Side-chain replacements in a minibinder against taurine–pyruvate aminotransferase

The target, taurine–pyruvate aminotransferase from Pseudomonadota (possibly a single domain of it): MAIANLKALRDENHVTNVRDNTGPYLQKTLREVFDNHPLIGEVQGTGLVAALQFAEDKSTRRRFANENELAWRCRTIGFEEGVIIRSTLGRMIMAPALIAGRSELDELVEKTKRAIDRTAKEAGLL

The starting design, a minibinder of 94 residues: HSMDEILQEKLDKAYEKAEGEIKFLASIFKSAIPDLFSGIEKLGGTKGDEEEAFNIGMKAINELSSENPSVLELLDILDEFEELALRVLKRARQ

Predicted complex (target, then binder):
């Protein structure tokens, strides 16, 4: 009884922290890094869930013909960089743990950018 | 495709009721499903591939419509889409 109640309160504290602190921080940090990135056409998300859409041309949002391959390769390179990012049909998707703090989120975004840049360099896009 | 249209109608309803991170993930499914069906068609995928895509889509809709939708479960369902897309792609390159 008491252990279940303490777990429920801890989970609620993490949810509030995501709403008020780490969620907005992740979303802001992603946009700061990727809004001007030449290969990312859109940064989307809320809370601790986000997606980065690959685009060949940001102004028209034209997508790469091989976007599935590009995203899948980026997922693989992400593993090499020590980041778990998922690929879904031309999107890189991230959902760090509820308990992640700002420093873990900084690391996530930094490694994701490295994975994207390495992917782009490997594909001759940079 | 009528399968894609069925899923989109159901996703629209689930999306309207969803909030926060669940609503965001619902929007990802709404855009990913037509891309997957189009990819299956363009890469010479089978009727079995289309049926699998539909079943995964229904799995997502059922999770989105549940009492307490799970972000992690929805992400796992997106992985099922990706795995299917990759199988179709690999088959096309044989």
């Amino acid at each position: 009884m008491a252990i279940a109640n303490l777990k429920a309160l801890r989970d609620e504290n993490h949810v509030t922290n995501v709403r008020d602190n780490t969620g907005p921080y992740l979303q802001k940090t992603l946009r700061e890094v990727f809004d001007n990135h030449p290969l990312i056409g859109e940064v989307q998300g809320t809370g601790l869930v986000a997606a980065l859409q690959f685009a060949e041309d940001k102004s028209t949002r034209r997508r790469f013909a091989n976007e599935n391959e590009l995203a899948w390769r980026c997922r693989t390179i992400g593993f090499e960089e020590g980041v778990i990012i998922r690929s879904t049909l031309g999107r890189m998707i991230m959902a760090p743990a509820l308990i992640a703090g700002r420093s873990e989120l900084d690391e996530l975004v930094e490694k994701t950018k490295r994975a994207i840049d390495r992917t782009a360099k490997e594909a001759g896009l940079l | 495709h009528s399968m894609d249209e069925i899923l989109q109608e159901k996703l629209d309803k689930a999306y309207e009721k969803a909030e926060g991170e669940i609503k965001f993930l619902a929007s990802i499914f709404k855009s990913a499903i037509p891309d997957l069906f189009s990819g299956i068609e363009k890469l010479g995928g089978t009727k079995g591939d289309e049926e699998e895509a539909f079943n995964i889509g229904m799995k997502a809709i059922n999770e989105l419509s549940s009492e307490n939708p799970s972000v992690l479960e929805l992400l796992d369902i997106l992985d099922e889409f990706e795995e299917l897309a990759l199988r179709v792609l690999k088959r096309a390159r044989q």

Every structure and outcome here was computed, and nothing about binding was measured.

The binder met the target with its second and fourth helices. On the second, Glu21, Phe24 and Leu25 covered the strands and loop from target Gln44 to Ala51, while Ile28 and Ser31 reached target Arg91 and Asp35 paired with target Arg63. On the fourth, Leu75, Asp76, Leu78, Asp79 and Glu82 lined the stretch from target Arg86 to Leu89. Farther along, binder Leu86, Leu89 and Arg93 faced a helical region bearing target Glu69 and Trp72. Each round was built on and compared with the working design, meaning the best sequence up to that point.

Round 1 changed glutamate 82 to lysine, and predicted binding was far weaker. The glutamate had rested against target Trp72 and Ser87, hydrogen bonding to that serine and to the backbone of target Leu89. With lysine, the binder could not be placed reliably. Lysine reverses the charge and cannot accept hydrogen bonds, so this spot plausibly needed an acceptor.

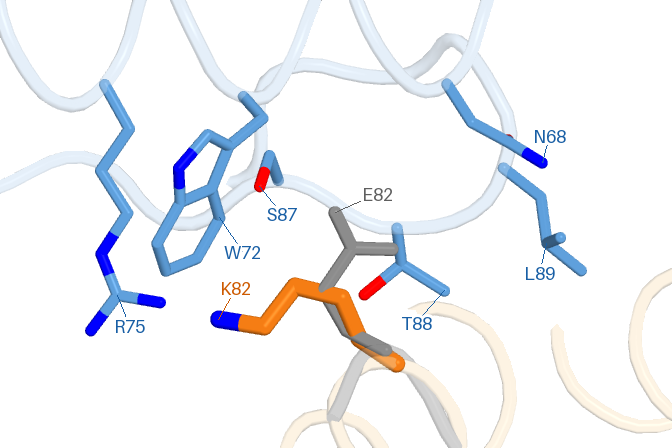
Glutamate 82 to lysine, with the old side chain in gray, the new one in orange, and target residues including Trp72, Ser87 and Leu89 in blue. Dashes in these pictures mark polar contacts in a single prediction; some don't hold up in repeat predictions, and the text doesn't count them.

Round 2 changed glutamate 21 to tyrosine, and the variant scored far below the working design. The glutamate had touched target Thr46 and Val49 and hydrogen bonded to the backbone of target Leu48. Tyrosine kept all of this and added packing against target Gly47 and Leu48. Elsewhere, binder Asp35 gained a salt bridge to target Arg91, while binder Leu25 came away from target Val49. The ring may have disturbed the seating of the helix, but the contacts did not explain so large a drop.

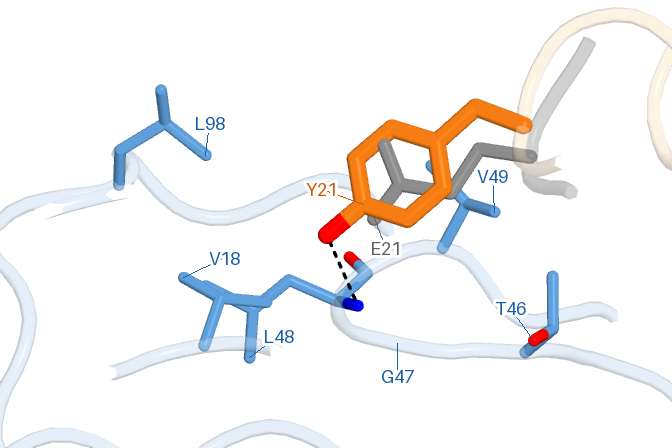
Glutamate 21 to tyrosine, beside target Thr46, Gly47, Leu48 and Val49.

Round 3 combined phenylalanine 24 to glutamine, alanine 32 to tyrosine and aspartate 76 to glutamate, and it underperformed badly in silico. No dependable bound structure emerged. The phenylalanine had spread over target Gln44, Gly45, Val49, Ala50 and Ala51, mostly small residues that suit a flat, nonpolar ring. The alanine had only grazed target Thr88 and Leu89, and the aspartate had paired with target Arg86. Losing the ring or crowding position 32 could each have hurt, but the effects could not be separated.

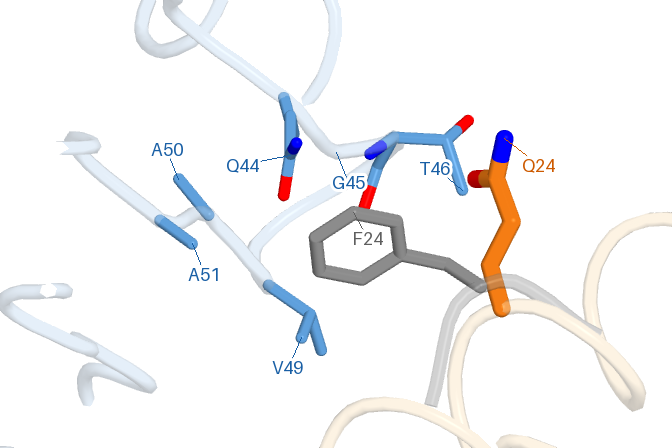
Phenylalanine 24 to glutamine, among target Gln44, Gly45, Val49, Ala50 and Ala51.

In round 4, aspartate 79 to tyrosine gave a design predicted to bind much more weakly. The aspartate had formed salt bridges with target Arg75 and Arg86, and the variant had no trustworthy placement on the target. A compact acid sits naturally between arginines, so the lost charge, the added bulk or both were likely responsible.

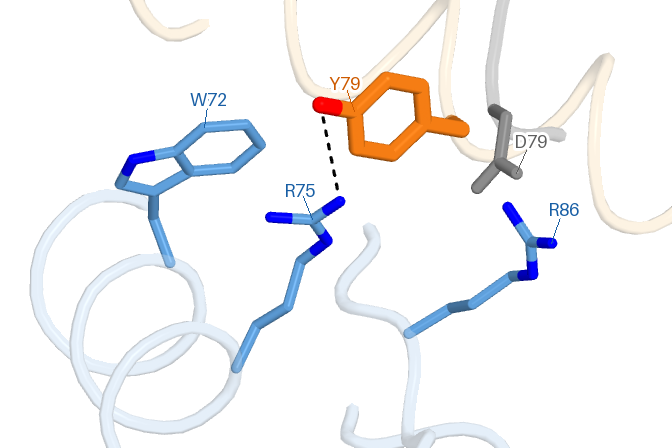
Aspartate 79 to tyrosine, with target Trp72, Arg75 and Arg86.

Round 5 changed binder leucine 89 to glutamate, which outperformed the working design in silico by a wide margin. The leucine had leaned on target Glu69, whereas the glutamate lay against target Asn68 and hydrogen bonded to it. Binder Asp35 also gained a salt bridge to target Arg91, and binder Glu82 settled against target Thr88. Engaging the asparagine probably suited this end of the helix better than holding a hydrocarbon against a charged neighbor. This variant became the working design.

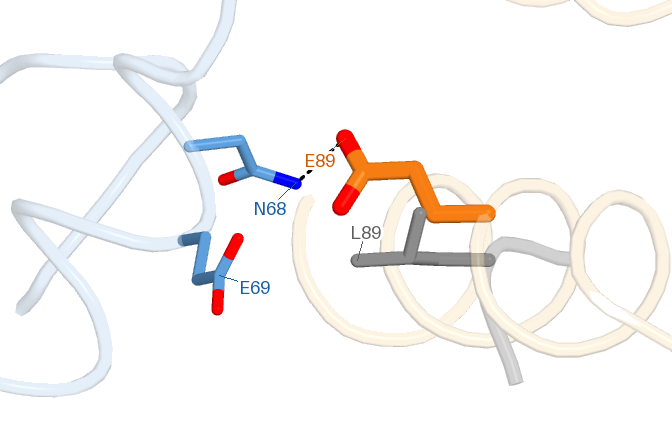
Binder leucine 89 to glutamate, next to target Asn68 and Glu69.

Round 6 changed phenylalanine 24 to tyrosine, and predicted binding was weaker. The tyrosine hydrogen bonded to target Gln44 and stayed on target Gly45 and Val49, but no longer covered target Ala50 and Ala51. Binder Ile28 and Asp35 also lost their interactions with target Arg91. The extra hydroxyl apparently shifted the ring, and a new hydrogen bond did not repay the lost packing.

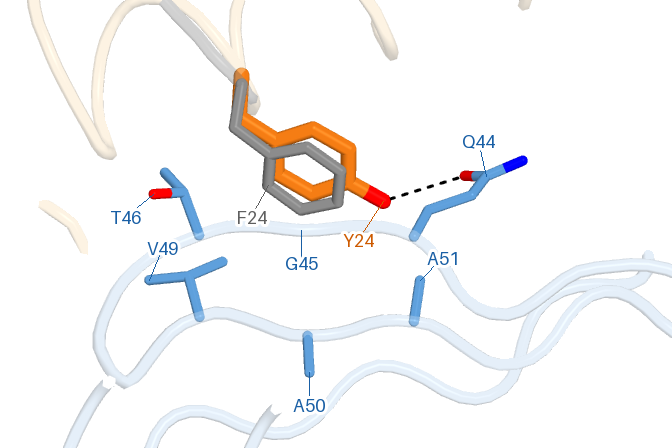
Phenylalanine 24 to tyrosine, with target Gln44, Val49, Ala50 and Ala51.

Round 7, glutamate 21 to leucine, scored far below the working design. Leucine still touched target Thr46 and Val49, but it left target Gly47 and had no polar group to bond to the backbone of target Leu48. Binder Phe24 slid from target Ala51 toward Thr46, and binder Leu25 and Ile28 lost their packing. Since tyrosine had kept the backbone bond and also fared poorly, the glutamate's shape or charge probably mattered as well.

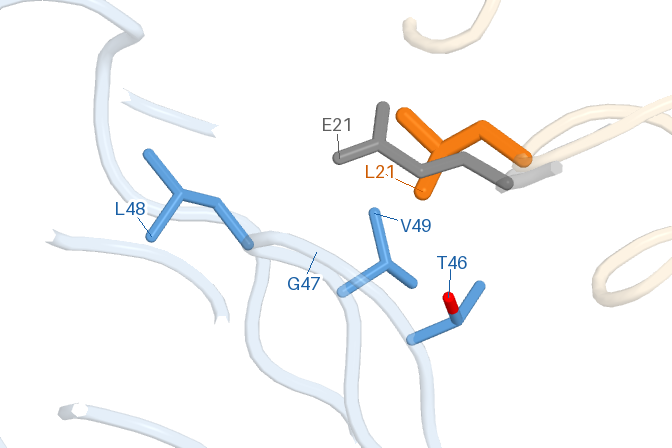
Glutamate 21 to leucine, alongside target Thr46 through Val49.

Round 8 brought together leucine 25 to phenylalanine, aspartate 35 to leucine and leucine 86 to proline, and the result was predicted to bind far more weakly. Position 25 stayed on target Val49. Position 35 traded salt bridges with target Arg63 and Arg91 for nonpolar contact with target Leu89, and position 86 left target Trp72. Binder Leu75 and Asp76 also lost their polar links to target Arg86. Proline tends to disrupt helices, which made it a suspect, but so were the missing charge pairs.

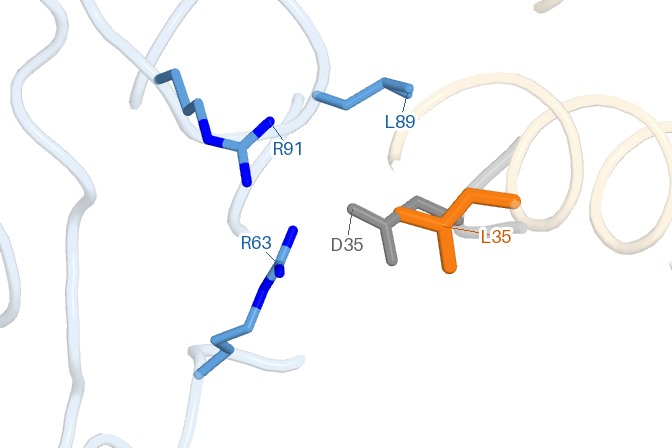
Aspartate 35 to leucine, near target Arg63, Leu89 and Arg91.

Round 9 changed glutamate 82 to tyrosine and underperformed heavily in silico. The ring lay against target Trp72, Ser87 and Thr88, and the tyrosine hydrogen bonded to the tryptophan's backbone. However, the bonds to target Ser87 and the backbone of target Leu89 disappeared, as did the bridge from binder Asp35 to target Arg91. A hydrogen bond to a different partner seemed a poor substitute for the original network.

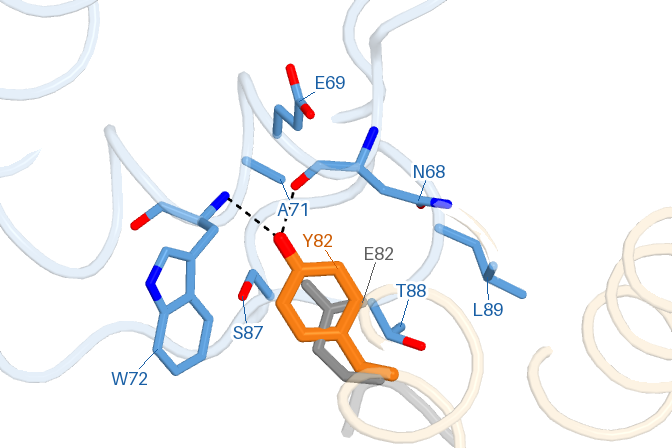
Glutamate 82 to tyrosine, with target Trp72, Ser87, Thr88 and Leu89.

Round 10 changed phenylalanine 81 to leucine, and predicted binding was stronger. Neither side chain at this fourth-helix position made lasting contact with the target, so the interface offered no explanation. An effect on the binder's own packing was one possibility. Leu81 joined Glu89 in the working design.

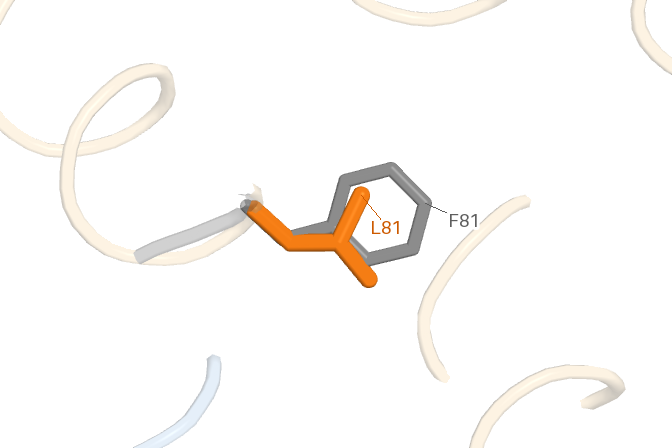
Phenylalanine 81 to leucine, with no target residue near enough to be drawn.

Round 11 combined alanine 32 to tyrosine, aspartate 76 to histidine and leucine 78 to lysine, and it scored far below the working design. Its position on the target was too uncertain to interpret. Previously, the alanine had brushed target Thr88, Leu89 and Arg91, the aspartate had bridged to target Arg86, and the leucine had rested on target Thr88. Removing an acid and adding a base may have been unfavorable on this arginine-rich surface, although the tyrosine's bulk could also have contributed.

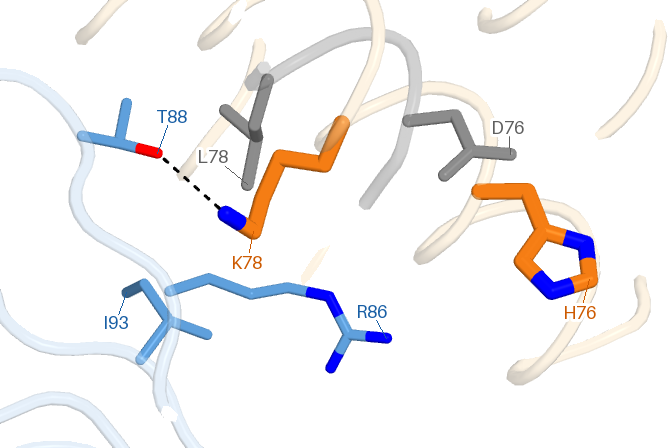
Leucine 78 to lysine and aspartate 76 to histidine, with target Arg86, Thr88 and Ile93.

In round 12, aspartate 76 to leucine, leucine 78 to isoleucine and glutamate 82 to isoleucine together made predicted binding much weaker. No convincing complex was modelled. The replacements removed the groups that had bonded to target Arg86, Ser87 and Leu89, and reshaped the side chain on target Thr88. Hydrocarbons would leave those polar partners unsatisfied, a plausible cause that could not be pinned on any one position.

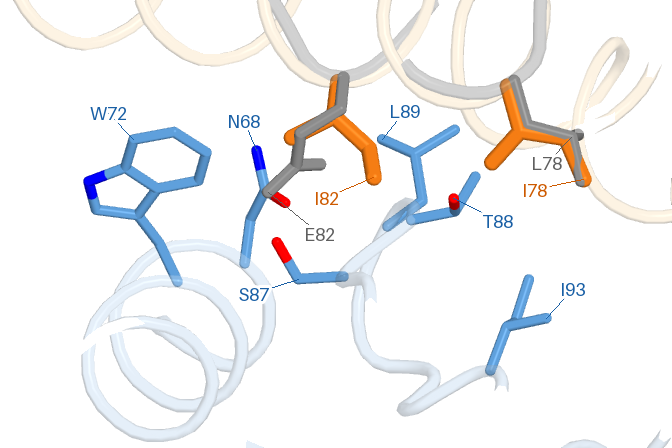
Glutamate 82 to isoleucine and leucine 78 to isoleucine, overlaid on the earlier design's pose near target Trp72, Ser87, Thr88 and Leu89.

Round 13 changed glycine 20 to aspartate, binder threonine 46 to serine and arginine 93 to lysine, and it scored about level with the working design, which was kept. In the binder's loops, position 20 still only skimmed target Thr46, and position 46 still had no steady partner. The lysine preserved the salt bridge to target Glu69, suggesting that either positive side chain could serve there.

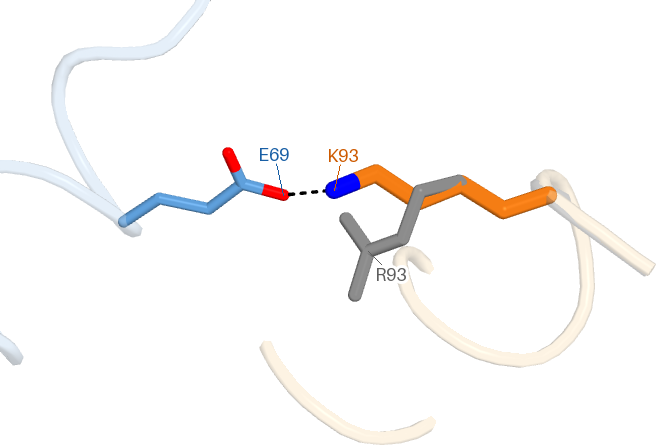
Arginine 93 to lysine, opposite target Glu69.

Round 14 combined glutamate 21 to aspartate, leucine 78 to arginine and glutamate 82 to tyrosine, and it greatly underperformed in silico. The bound arrangement was unresolved. Aspartate shortened the side chain that had reached the backbone of target Leu48, and arginine put a positive charge where leucine had covered target Thr88. The tyrosine had already been costly alone, so this round said little about the other replacements.

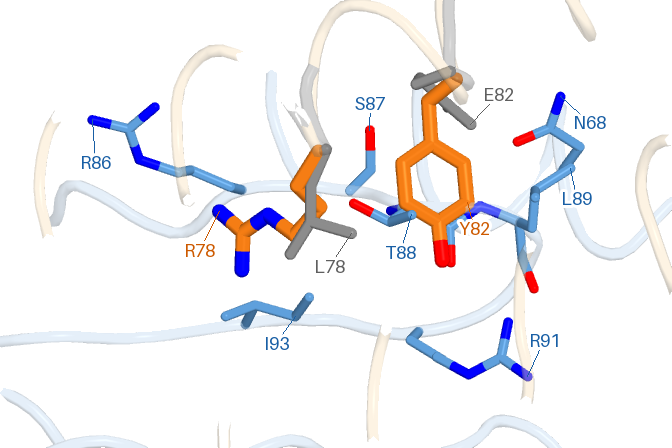
Glutamate 82 to tyrosine and leucine 78 to arginine, overlaid on the earlier design's pose near target Arg86, Ser87, Thr88 and Arg91.

Round 15 changed leucine 25 to phenylalanine, leucine 86 to valine and glutamate 89 to isoleucine, leaving predicted binding about the same. Positions 25 and 86 stayed on target Val49 and Trp72, respectively. Isoleucine gave up the hydrogen bond to target Asn68 but still touched it, along with target Trp72. Elsewhere, gains that included a hydrogen bond from binder Ser27 to target Gln44 may have offset the lost bridges from binder Asp76 to target Arg86 and binder Asp79 to target Arg75. In this setting, position 89 did not seem to need a charge. None of these replacements was carried forward.

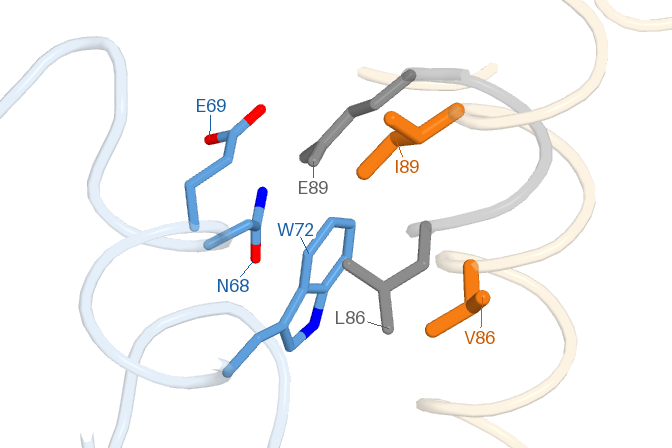
Glutamate 89 to isoleucine and leucine 86 to valine, with target Asn68, Glu69 and Trp72.

Round 16, aspartate 76 to asparagine, performed on a par with the working design in silico and was not kept. The neutral amide made only glancing contact with target Arg86, where the acid had formed a salt bridge, and binder Asp79 lost its bridge to target Arg75. These particular charge pairs therefore appeared dispensable.

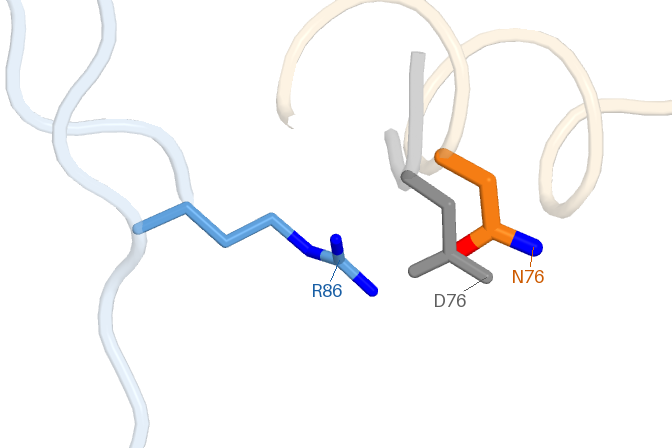
Aspartate 76 to asparagine, beside target Arg86.

Round 17 changed valine 71 to isoleucine, and predicted binding was essentially unchanged. The valine, on the fourth helix, had scarcely reached target Val49 and Ala95, while the longer isoleucine sat against target Val49. That small nonpolar contact brought no clear benefit alone, and the working design stayed as it was.

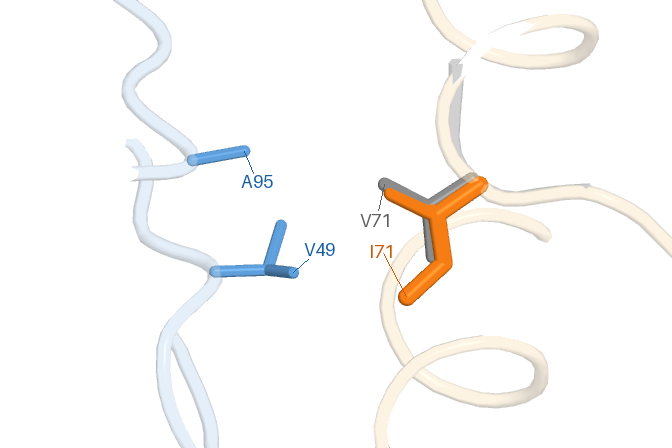
Valine 71 to isoleucine, near target Val49 and Ala95.

Round 18 combined glycine 39 to glutamine, valine 71 to isoleucine and glutamate 82 to asparagine, and the variant was predicted to bind more tightly. Where glycine had made no steady contact, the glutamine reached from the second helix to hydrogen bond with target Asn68. The isoleucine again met target Val49. The asparagine left target Trp72 but kept the hydrogen bonds to target Ser87 and the backbone of target Leu89, and it also bonded to the serine's backbone. An amide can both donate and accept, which may suit an exposed stretch of backbone. Binder Leu86 gained contact with target Asn68 too. Because the isoleucine had been neutral alone, the gain probably involved position 39, position 82 or both. All three replacements entered the working design.

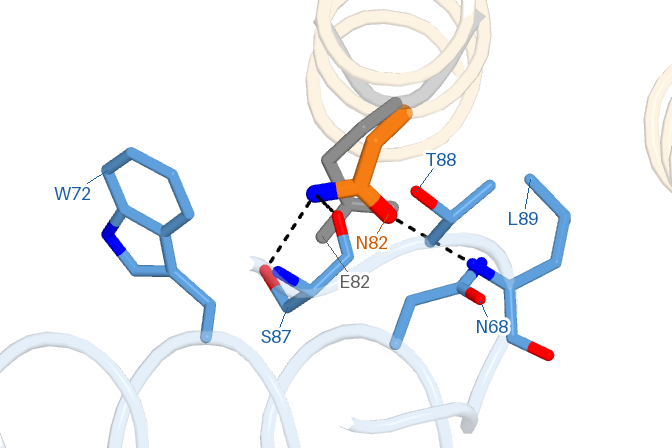
Glutamate 82 to asparagine, with target Trp72, Ser87, Thr88 and Leu89.

Round 19 changed binder leucine 86 to arginine, which scored about the same as the working design and was not adopted. The arginine stayed against target Trp72 but lost contact with target Asn68. Its long chain and flat charged tip can both lie on an aromatic ring, which may be why it could stand in for leucine.

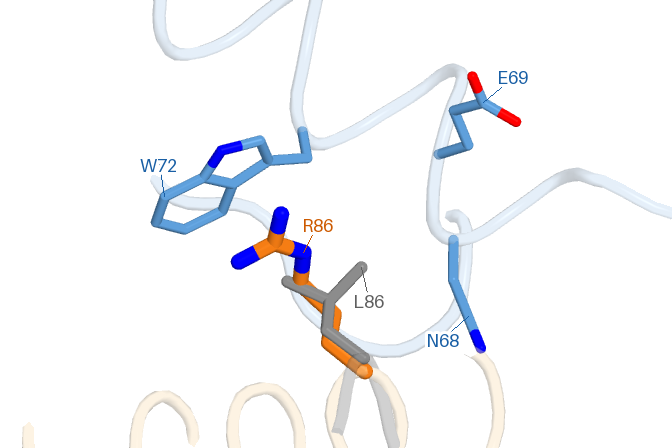
Binder leucine 86 to arginine, with target Asn68, Glu69 and Trp72.

The best design overall came from round 18. It scored far above the start, and its interface was predicted with confidence. It carried glycine 39 to glutamine, valine 71 to isoleucine, phenylalanine 81 to leucine, glutamate 82 to asparagine and leucine 89 to glutamate.

Its sequence: HSMDEILQEKLDKAYEKAEGEIKFLASIFKSAIPDLFSQIEKLGGTKGDEEEAFNIGMKAINELSSENPSILELLDILDELNELALRVEKRARQ

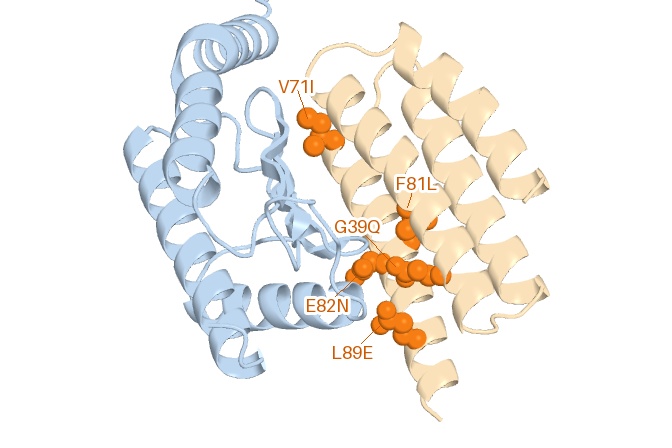
The whole final complex, with the target in pale blue, the binder in pale orange and the side chains that differ from the start as orange spheres.

On the binder's second helix, the predictions favored glutamate at 21, bonded to the backbone of target Leu48, and phenylalanine at 24, spread over the small residues around target Val49. On the fourth helix, they favored aspartate at 79 among the target's arginines, and glutamate or asparagine at 82 to hydrogen bond with target Ser87 and Leu89. Contact with target Asn68, from glutamate at 89 and perhaps glutamine at 39, accompanied stronger predicted binding. Leucine was preferred to phenylalanine at 81 despite having no steady target contact. Binder Asp35 and Leu78 looked worth keeping, though they were only ever replaced in combinations.

The predictions left more freedom elsewhere in the binder, tolerating leucine or phenylalanine at 25, valine or isoleucine at 71, aspartate or asparagine at 76, leucine, valine or arginine at 86, and arginine or lysine at 93. They argued against leucine or tyrosine at 21, even an added hydroxyl at 24, tyrosine at 79, and lysine or tyrosine at 82. With less certainty, because the evidence came from combined replacements, they also argued against a bulky ring at 32, a positive charge at 78 and proline within the fourth helix.